Q: The target is transcription factor E from Haloarcula marismortui, possibly a single domain of it: MAFEELLEDPVIQKYLHELVGPKGMPVAAAPPDGEVTDEELAEELGLELNDVRRALFILYENDLATYRRLRDEDSGWLTYLWTFQYEKIPEQLQEEMHRLLDGLEERREYERENEFYLCEHCGIRFEFGEAMEFGFECPECGNQVETMENTRLVTAMENRLEELRDELNADVDVEA

The starting design is a 91-residue minibinder: SRFHLRRLRRLVRRAKRLNREVIRIANEGSSEEDDREISRLLRQYDRTLVEIEELVEESGDEDVEREYRVKDPELNELFEELWDAVMRFRQ

A model of the two together, with the target as the first chain:
Amino acid sequence: MAFEELLEDPVIQKYLHELVGPKGMPVAAAPPDGEVTDEELAEELGLELNDVRRALFILYENDLATYRRLRDEDSGWLTYLWTFQYEKIPEQLQEEMHRLLDGLEERREYERENEFYLCEHCGIRFEFGEAMEFGFECPECGNQVETMENTRLVTAMENRLEELRDELNADVDVEA
Amino acid sequence: SRFHLRRLRRLVRRAKRLNREVIRIANEGSSEEDDREISRLLRQYDRTLVEIEELVEESGDEDVEREYRVKDPELNELFEELWDAVMRFRQ
Repeated sequence: MAFEELLEDPVIQKYLHELVGPKGMPVAAAPPDGEVTDEELAEELGLELNDVRRALFILYENDLATYRRLRDEDSGWLTYLWTFQYEKIPEQLQEEMHRLLDGLEERREYERENEFYLCEHCGIRFEFGEAMEFGFECPECGNQVETMENTRLVTAMENRLEELRDELNADVDVEA
Repeated sequence: SRFHLRRLRRLVRRAKRLNREVIRIANEGSSEEDDREISRLLRQYDRTLVEIEELVEESGDEDVEREYRVKDPELNELFEELWDAVMRFRQ
């Protein structure tokens, strides 16, 4: 696999970083050429085994890694040999962009359909129902909560949605 | 800050809840449907752990870092149990 070219792409680097987090990125950025155990990978990278294992689970759940079982016939011990499948990143990135788009649309709709109240002292925002339940007093500090307009936030979300849709359409590499 | 500490604690509680549910299904189940549910919960669990890591890294807050030093070993022990349970289920 020629993963080096894929990993030079800043979009892919950002995708992987957001997927596996700061602790998982050393694993995601160093895909081995062949099969590897979790222990071998941890030793090679100088990482704690649990950090490697968490990263492997994340990659597995996103089809970017898989494993096969190797059973020792005499002892019955199982060894798991992991393989990175980064050739699937373009497909997985497209699916992630769709999920981000869906999530942002849902959040935009939530912001449009609700009224919000702010405790200026604590910086906490409440929905109307929550504020009414608390008698319009912040449960943390007791100060009166006041209505908060979110028009700028909704507009920013709408602008971001337009950008993501344009990027998704421009990046769609459908091969019929 | 008080906001960041509450968020950290909420995320840790969520991570622990997800961990226990995965372990329960892995210990009690055997079907492909159980495996799909494990995968679904693991994705939520993984996202939650990443959110914890990002919060700790980005906050720069001594109280958050102190709390995380206490909670991180607990989460690591729970993850070892989760790893063992899932790998046995998928054996």

Where do they meet?

A: Binder helices 2 and 3 lie against a target helix bearing Asn50, Arg53, Arg54, Phe57 and Glu61. They also reach the target's Gly21 to Lys23 loop and its strand residues Tyr80 and Trp82. All structures and outcomes here are computed, not measured. Each mutant is built on and compared with the best design so far, called the reference.

Q: What does Glu57 to Leu do in binder helix 2?

A: Computed binding goes up. Glutamate only grazes target Pro22, whereas leucine rests against it, probably a better match for the nonpolar ring. This mutant becomes the reference.

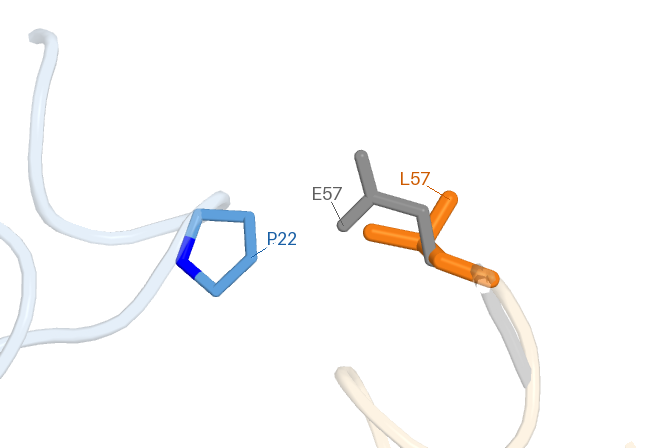
Glu57 to Leu beside target Pro22, with the old side chain gray, the new one orange and the target blue. Dashes in these pictures mark polar contacts in a single prediction; the text follows the consensus of the predictions, so the two can differ.

Q: And Val22 to Ile, in binder helix 1?

A: Predicted binding is about the same, so valine stays. Neither side chain makes lasting contact with the target.

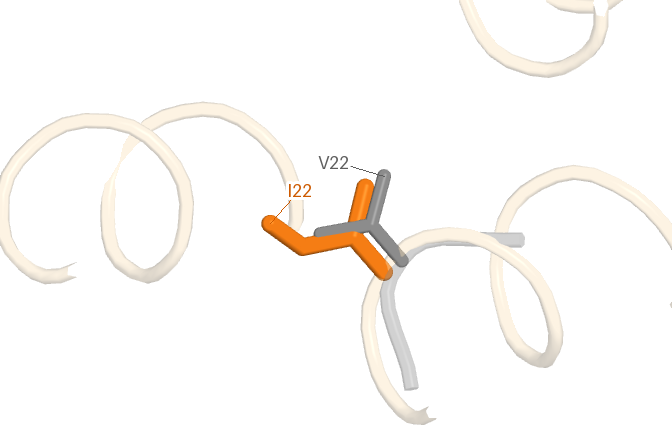
Val22 to Ile, with no target residue near enough to draw.

Q: What about Glu53 to Asp in helix 2, with Glu80 to Ser in helix 3?

A: The modelled interface improves slightly, and both changes enter the reference. The shorter Asp53 still lies against target Lys23 and forms salt bridges with it and target Arg54. Ser80 keeps the hydrogen bond to target Asn50 without glutamate's packing. Either change could account for the gain.

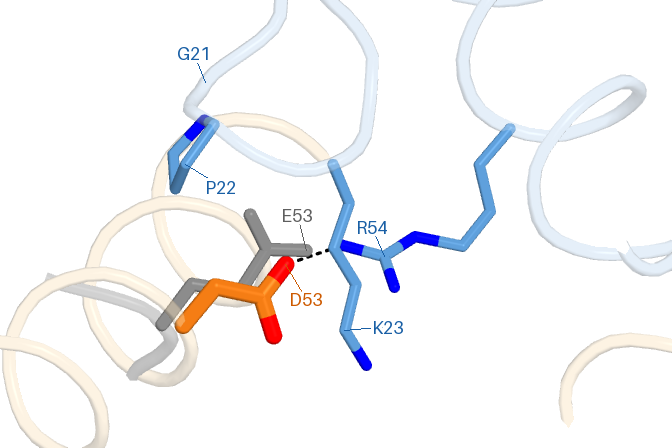
Glu53 to Asp with target Gly21, Pro22, Lys23 and Arg54.

Q: How do Asp72 to Tyr and Asn76 to Ser fare in helix 3?

A: They come out about level with the reference, and neither is kept. Asp72 only brushes target Lys23, while tyrosine hydrogen-bonds to target Glu48. Ser76 preserves the hydrogen bonds to target Asn50 but gives up packing there, so gains and losses may cancel.

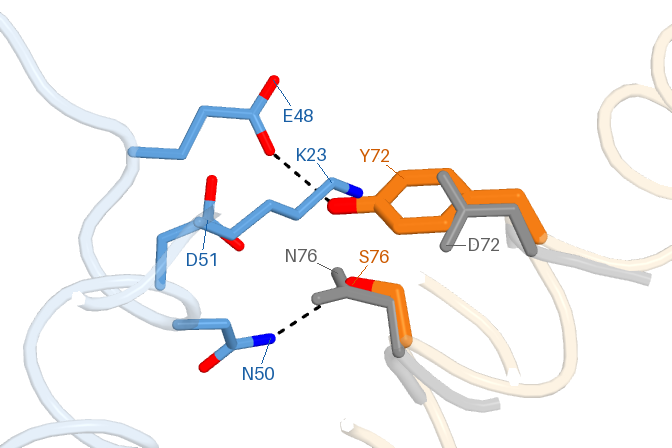
Asp72 to Tyr and Asn76 to Ser with target Lys23, Glu48, Asn50 and Asp51.

Q: What happens with Trp83 to Lys, in helix 3?

A: Computed binding hardly moves, and tryptophan stays. Its ring touches target Arg53, Phe57 and Trp82, whereas lysine retains only Phe57. Contacts rearrange elsewhere, but do not clearly explain why this loss is tolerated.

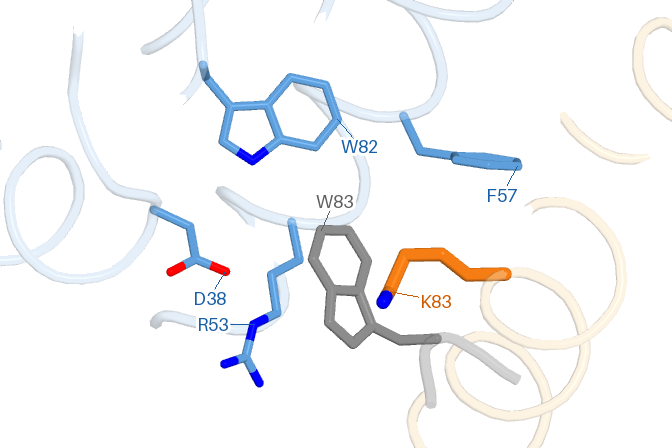
Trp83 to Lys with target Asp38, Arg53, Phe57 and Trp82.

Q: And Phe79 to Glu with Met87 to Phe, on the same helix?

A: Predicted binding is far weaker, and the reference stands. Phe79 normally nestles among target Asn50, Arg53, Arg54 and Phe57, while Met87 meets target Phe57, Tyr67 and Tyr80. The mutant cannot be placed reliably, so its contacts are unknown. Burying a charge at 79 could be costly, as could fitting a rigid ring at 87.

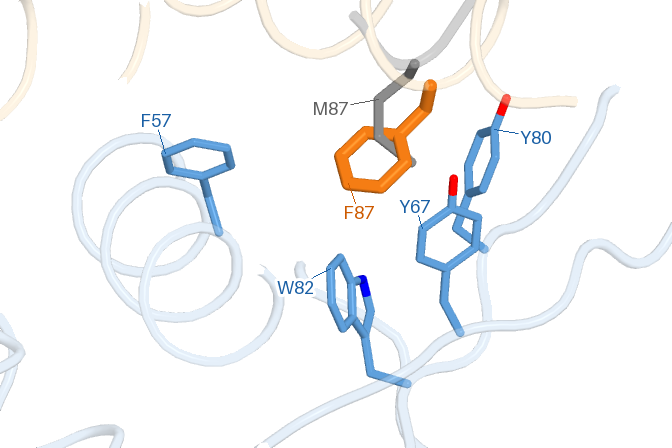
Met87 to Phe with target Phe57, Tyr67, Tyr80 and Trp82.

Q: What does Trp83 to Tyr do?

A: It is expected to hurt and is dropped. Tyrosine keeps tryptophan's packing partners and adds hydrogen bonds to target Asp38 and Trp82, so the local contacts do not explain the decline. The cost may lie in helix 2, where binder Asp46 loses its packing against target Ile58, and binder Asp53 against target Lys23.

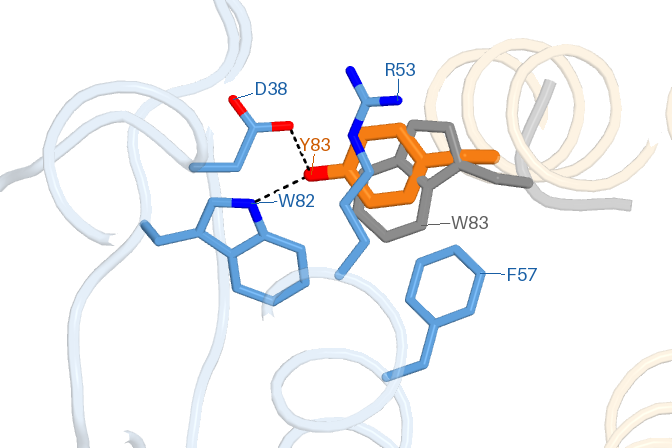
Trp83 to Tyr with target Asp38, Arg53, Phe57 and Trp82.

Q: What if Trp83 to Tyr comes with Asp53 to Glu?

A: This pair roughly ties with the reference, which remains in place. Tyr83 again hydrogen-bonds to target Asp38 and Trp82. Glu53 keeps only the salt bridge to target Lys23, while binder Asp46 takes over the one to target Arg54. Glutamate appears to offset tyrosine's cost, perhaps through that rearrangement.

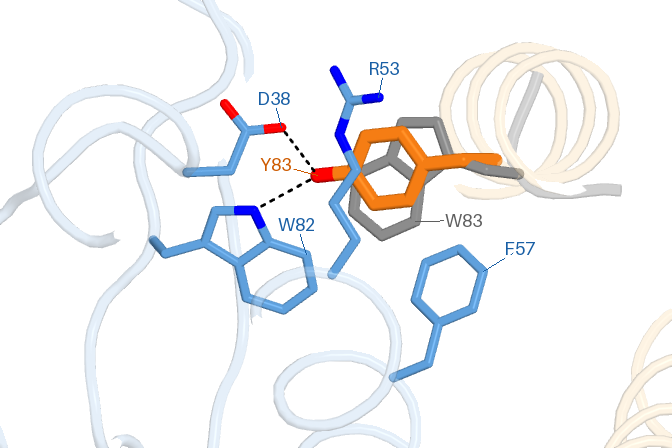
Trp83 to Tyr in the paired mutant, with target Asp38, Arg53, Phe57 and Trp82.

Q: And Asp53 to Glu with Ser39 to Asn, both in helix 2?

A: The modelled interface deteriorates, so neither carries forward. Asn39 loses serine's hydrogen bond to target Glu61, and Glu53 touches target Lys23 without either of aspartate's salt bridges. Target Glu61 also loses its bridge to binder Arg90 and sits near the like-charged binder Asp46. Poorer charge pairing is a plausible cause.

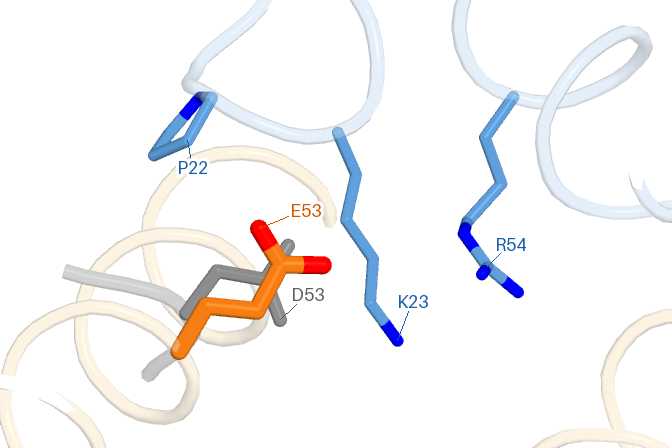
Asp53 to Glu with target Pro22, Lys23 and Arg54.

Q: How about Leu42 to Gln and Val50 to Asn, also in helix 2?

A: Predicted binding is essentially unchanged, and the reference holds. Leucine leans on target Glu61, while glutamine only skims it and target Phe57. Asn50 sits against target Gly21 as valine does, suggesting that a compact polar residue fits there.

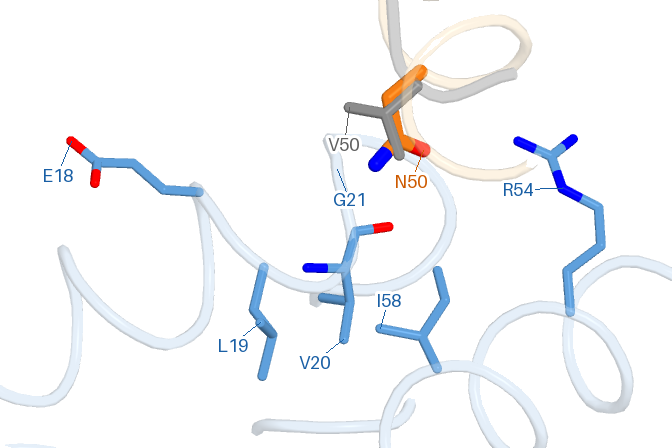
Val50 to Asn with target Glu18, Leu19, Val20, Gly21, Arg54 and Ile58.

Q: What comes of Glu54 to Phe in helix 2, with Asn76 to Ser?

A: Computed binding goes up slightly, making this the new reference. Glutamate touches only target Pro22, while phenylalanine spreads across target His17, Glu18, Gly21 and Pro22. Ser76 again keeps the hydrogen bonds to target Asn50. The ring's wider coverage may be what helps, though neither change appears alone.

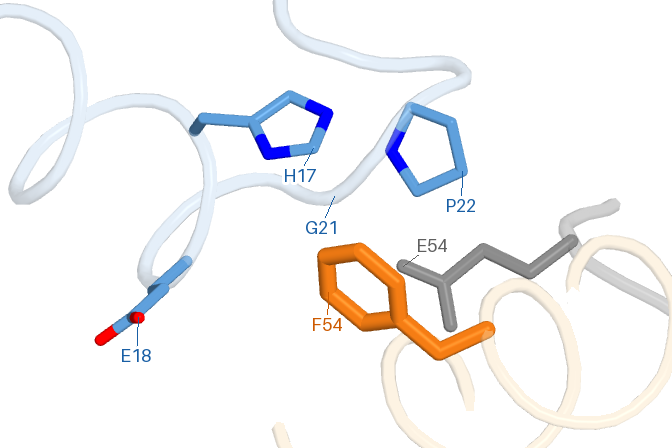
Glu54 to Phe with target His17, Glu18, Gly21 and Pro22.

Q: And Phe3 to Arg in helix 1, with Phe54 to Arg?

A: Little effect is expected, and neither is adopted. Binder position 3 has no stable target contact either way. Arginine at 54 trades the ring's broad packing for a salt bridge to target Glu18 and a hydrogen bond to the backbone of target His17, apparently a fair exchange.

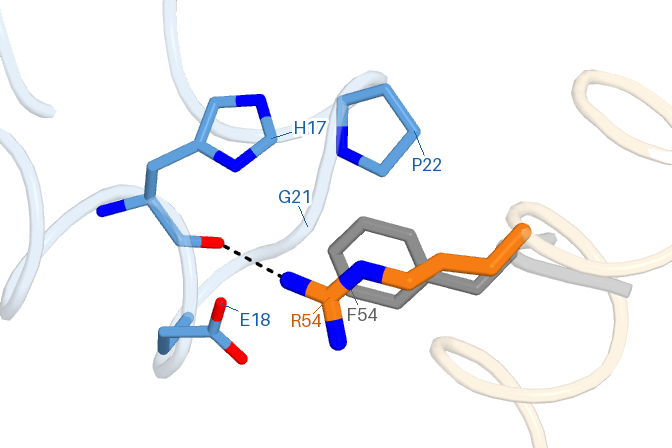
Phe54 to Arg with target His17, Glu18, Gly21 and Pro22.

Q: Suppose Phe54 to Arg is paired with Asp46 to Leu, in helix 2?

A: Computed binding stays about level, leaving the reference as it is. Leu46 keeps aspartate's contact with target Ile58 and adds target Phe57, while the arginine again engages target His17 and Glu18. Salt bridges lost elsewhere, including binder Arg6 to target Glu140, may offset the added nonpolar contact.

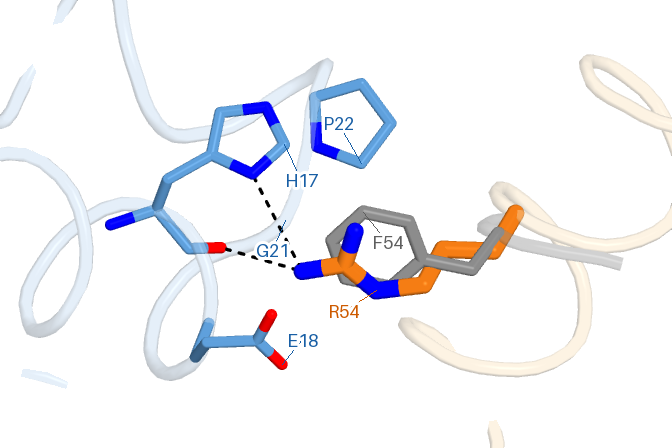
Phe54 to Arg in this pairing, beside target His17, Glu18, Gly21 and Pro22.

Q: What about Val50 to Gln with Trp83 to Tyr?

A: Computed binding goes down sharply, and both are discarded. Valine fits against target Val20 and Gly21, whereas the longer glutamine swaps that packing for a hydrogen bond to the backbone of target Leu19. Tyr83 bonds to target Asp38 but loses target Trp82. Tyrosine alone is unfavorable in an earlier reference, so glutamine cannot take all the blame.

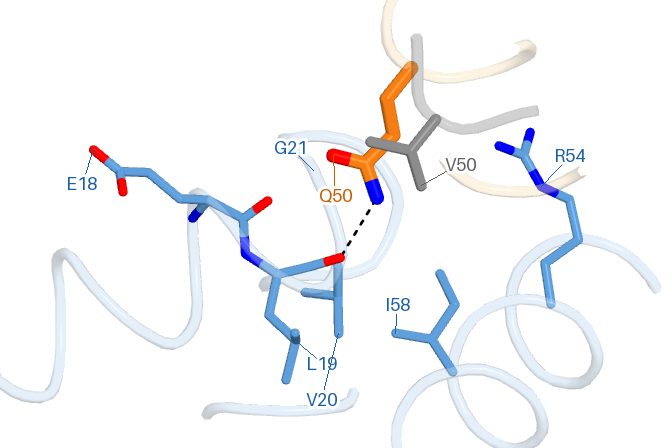
Val50 to Gln with target Glu18, Leu19, Val20, Gly21, Arg54 and Ile58.

Q: And Asp72 to Lys with Arg88 to Glu, in helix 3?

A: Predicted binding is weaker, so the reference is retained. Lys72 loses aspartate's salt bridge to target Lys23 and scarcely reaches target Glu48. Glu88 pairs with target Arg69, where arginine has no steady partner. The binder shifts, and its Ser39 and Arg43 lose their bonds to target Glu61, which may outweigh the new bridge.

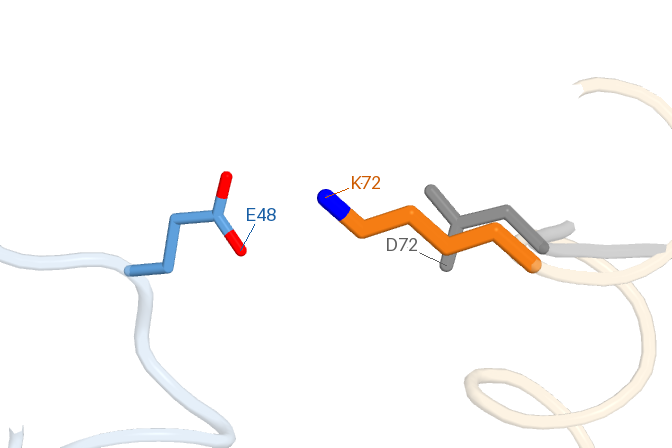
Asp72 to Lys with target Glu48.

Q: Which design is best overall?

A: The one carrying Glu53 to Asp, Glu54 to Phe, Glu57 to Leu, Asn76 to Ser and Glu80 to Ser, whose predicted binding is far stronger than the start's, with a confidently modelled interface: SRFHLRRLRRLVRRAKRLNREVIRIANEGSSEEDDREISRLLRQYDRTLVEIDFLVLESGDEDVEREYRVKDPELSELFSELWDAVMRFRQ

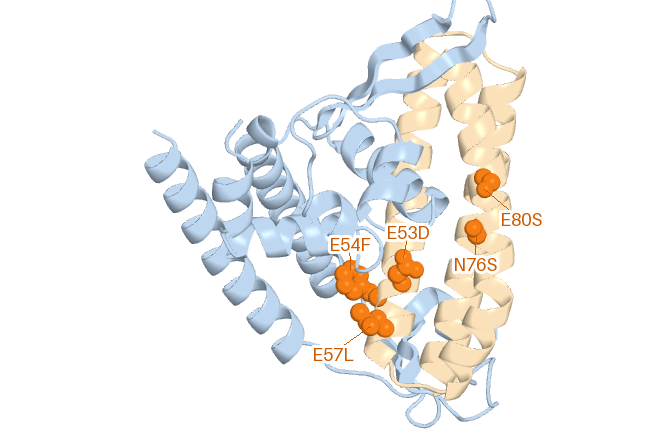
The final complex, with the target pale blue, the binder pale orange and side chains that differ from the start as orange spheres.

Q: So what does this target want from a binder?

A: The predictions favor a nonpolar face around target Phe57, supplied by binder Phe79, Leu82, Trp83, Val86 and Met87, though lysine is tolerated at 83. Along target His17 to Pro22, they favor a compact residue at binder position 50, leucine at 57, and phenylalanine or arginine at 54.

Around that packing, they favor matched polar partners: binder Asp53 and Asp72 for target Arg54 and Lys23, hydrogen bonds from binder 76 and 80 to target Asn50, and binder Ser39, Arg43 and Arg90 around target Glu61.

They disfavor Tyr83 alone or with Gln50, and the binder pairs Glu79 with Phe87, Asn39 with Glu53, and Lys72 with Glu88. In these models, a new hydrogen bond or salt bridge is no assurance of a gain when existing packing or charge pairs are lost.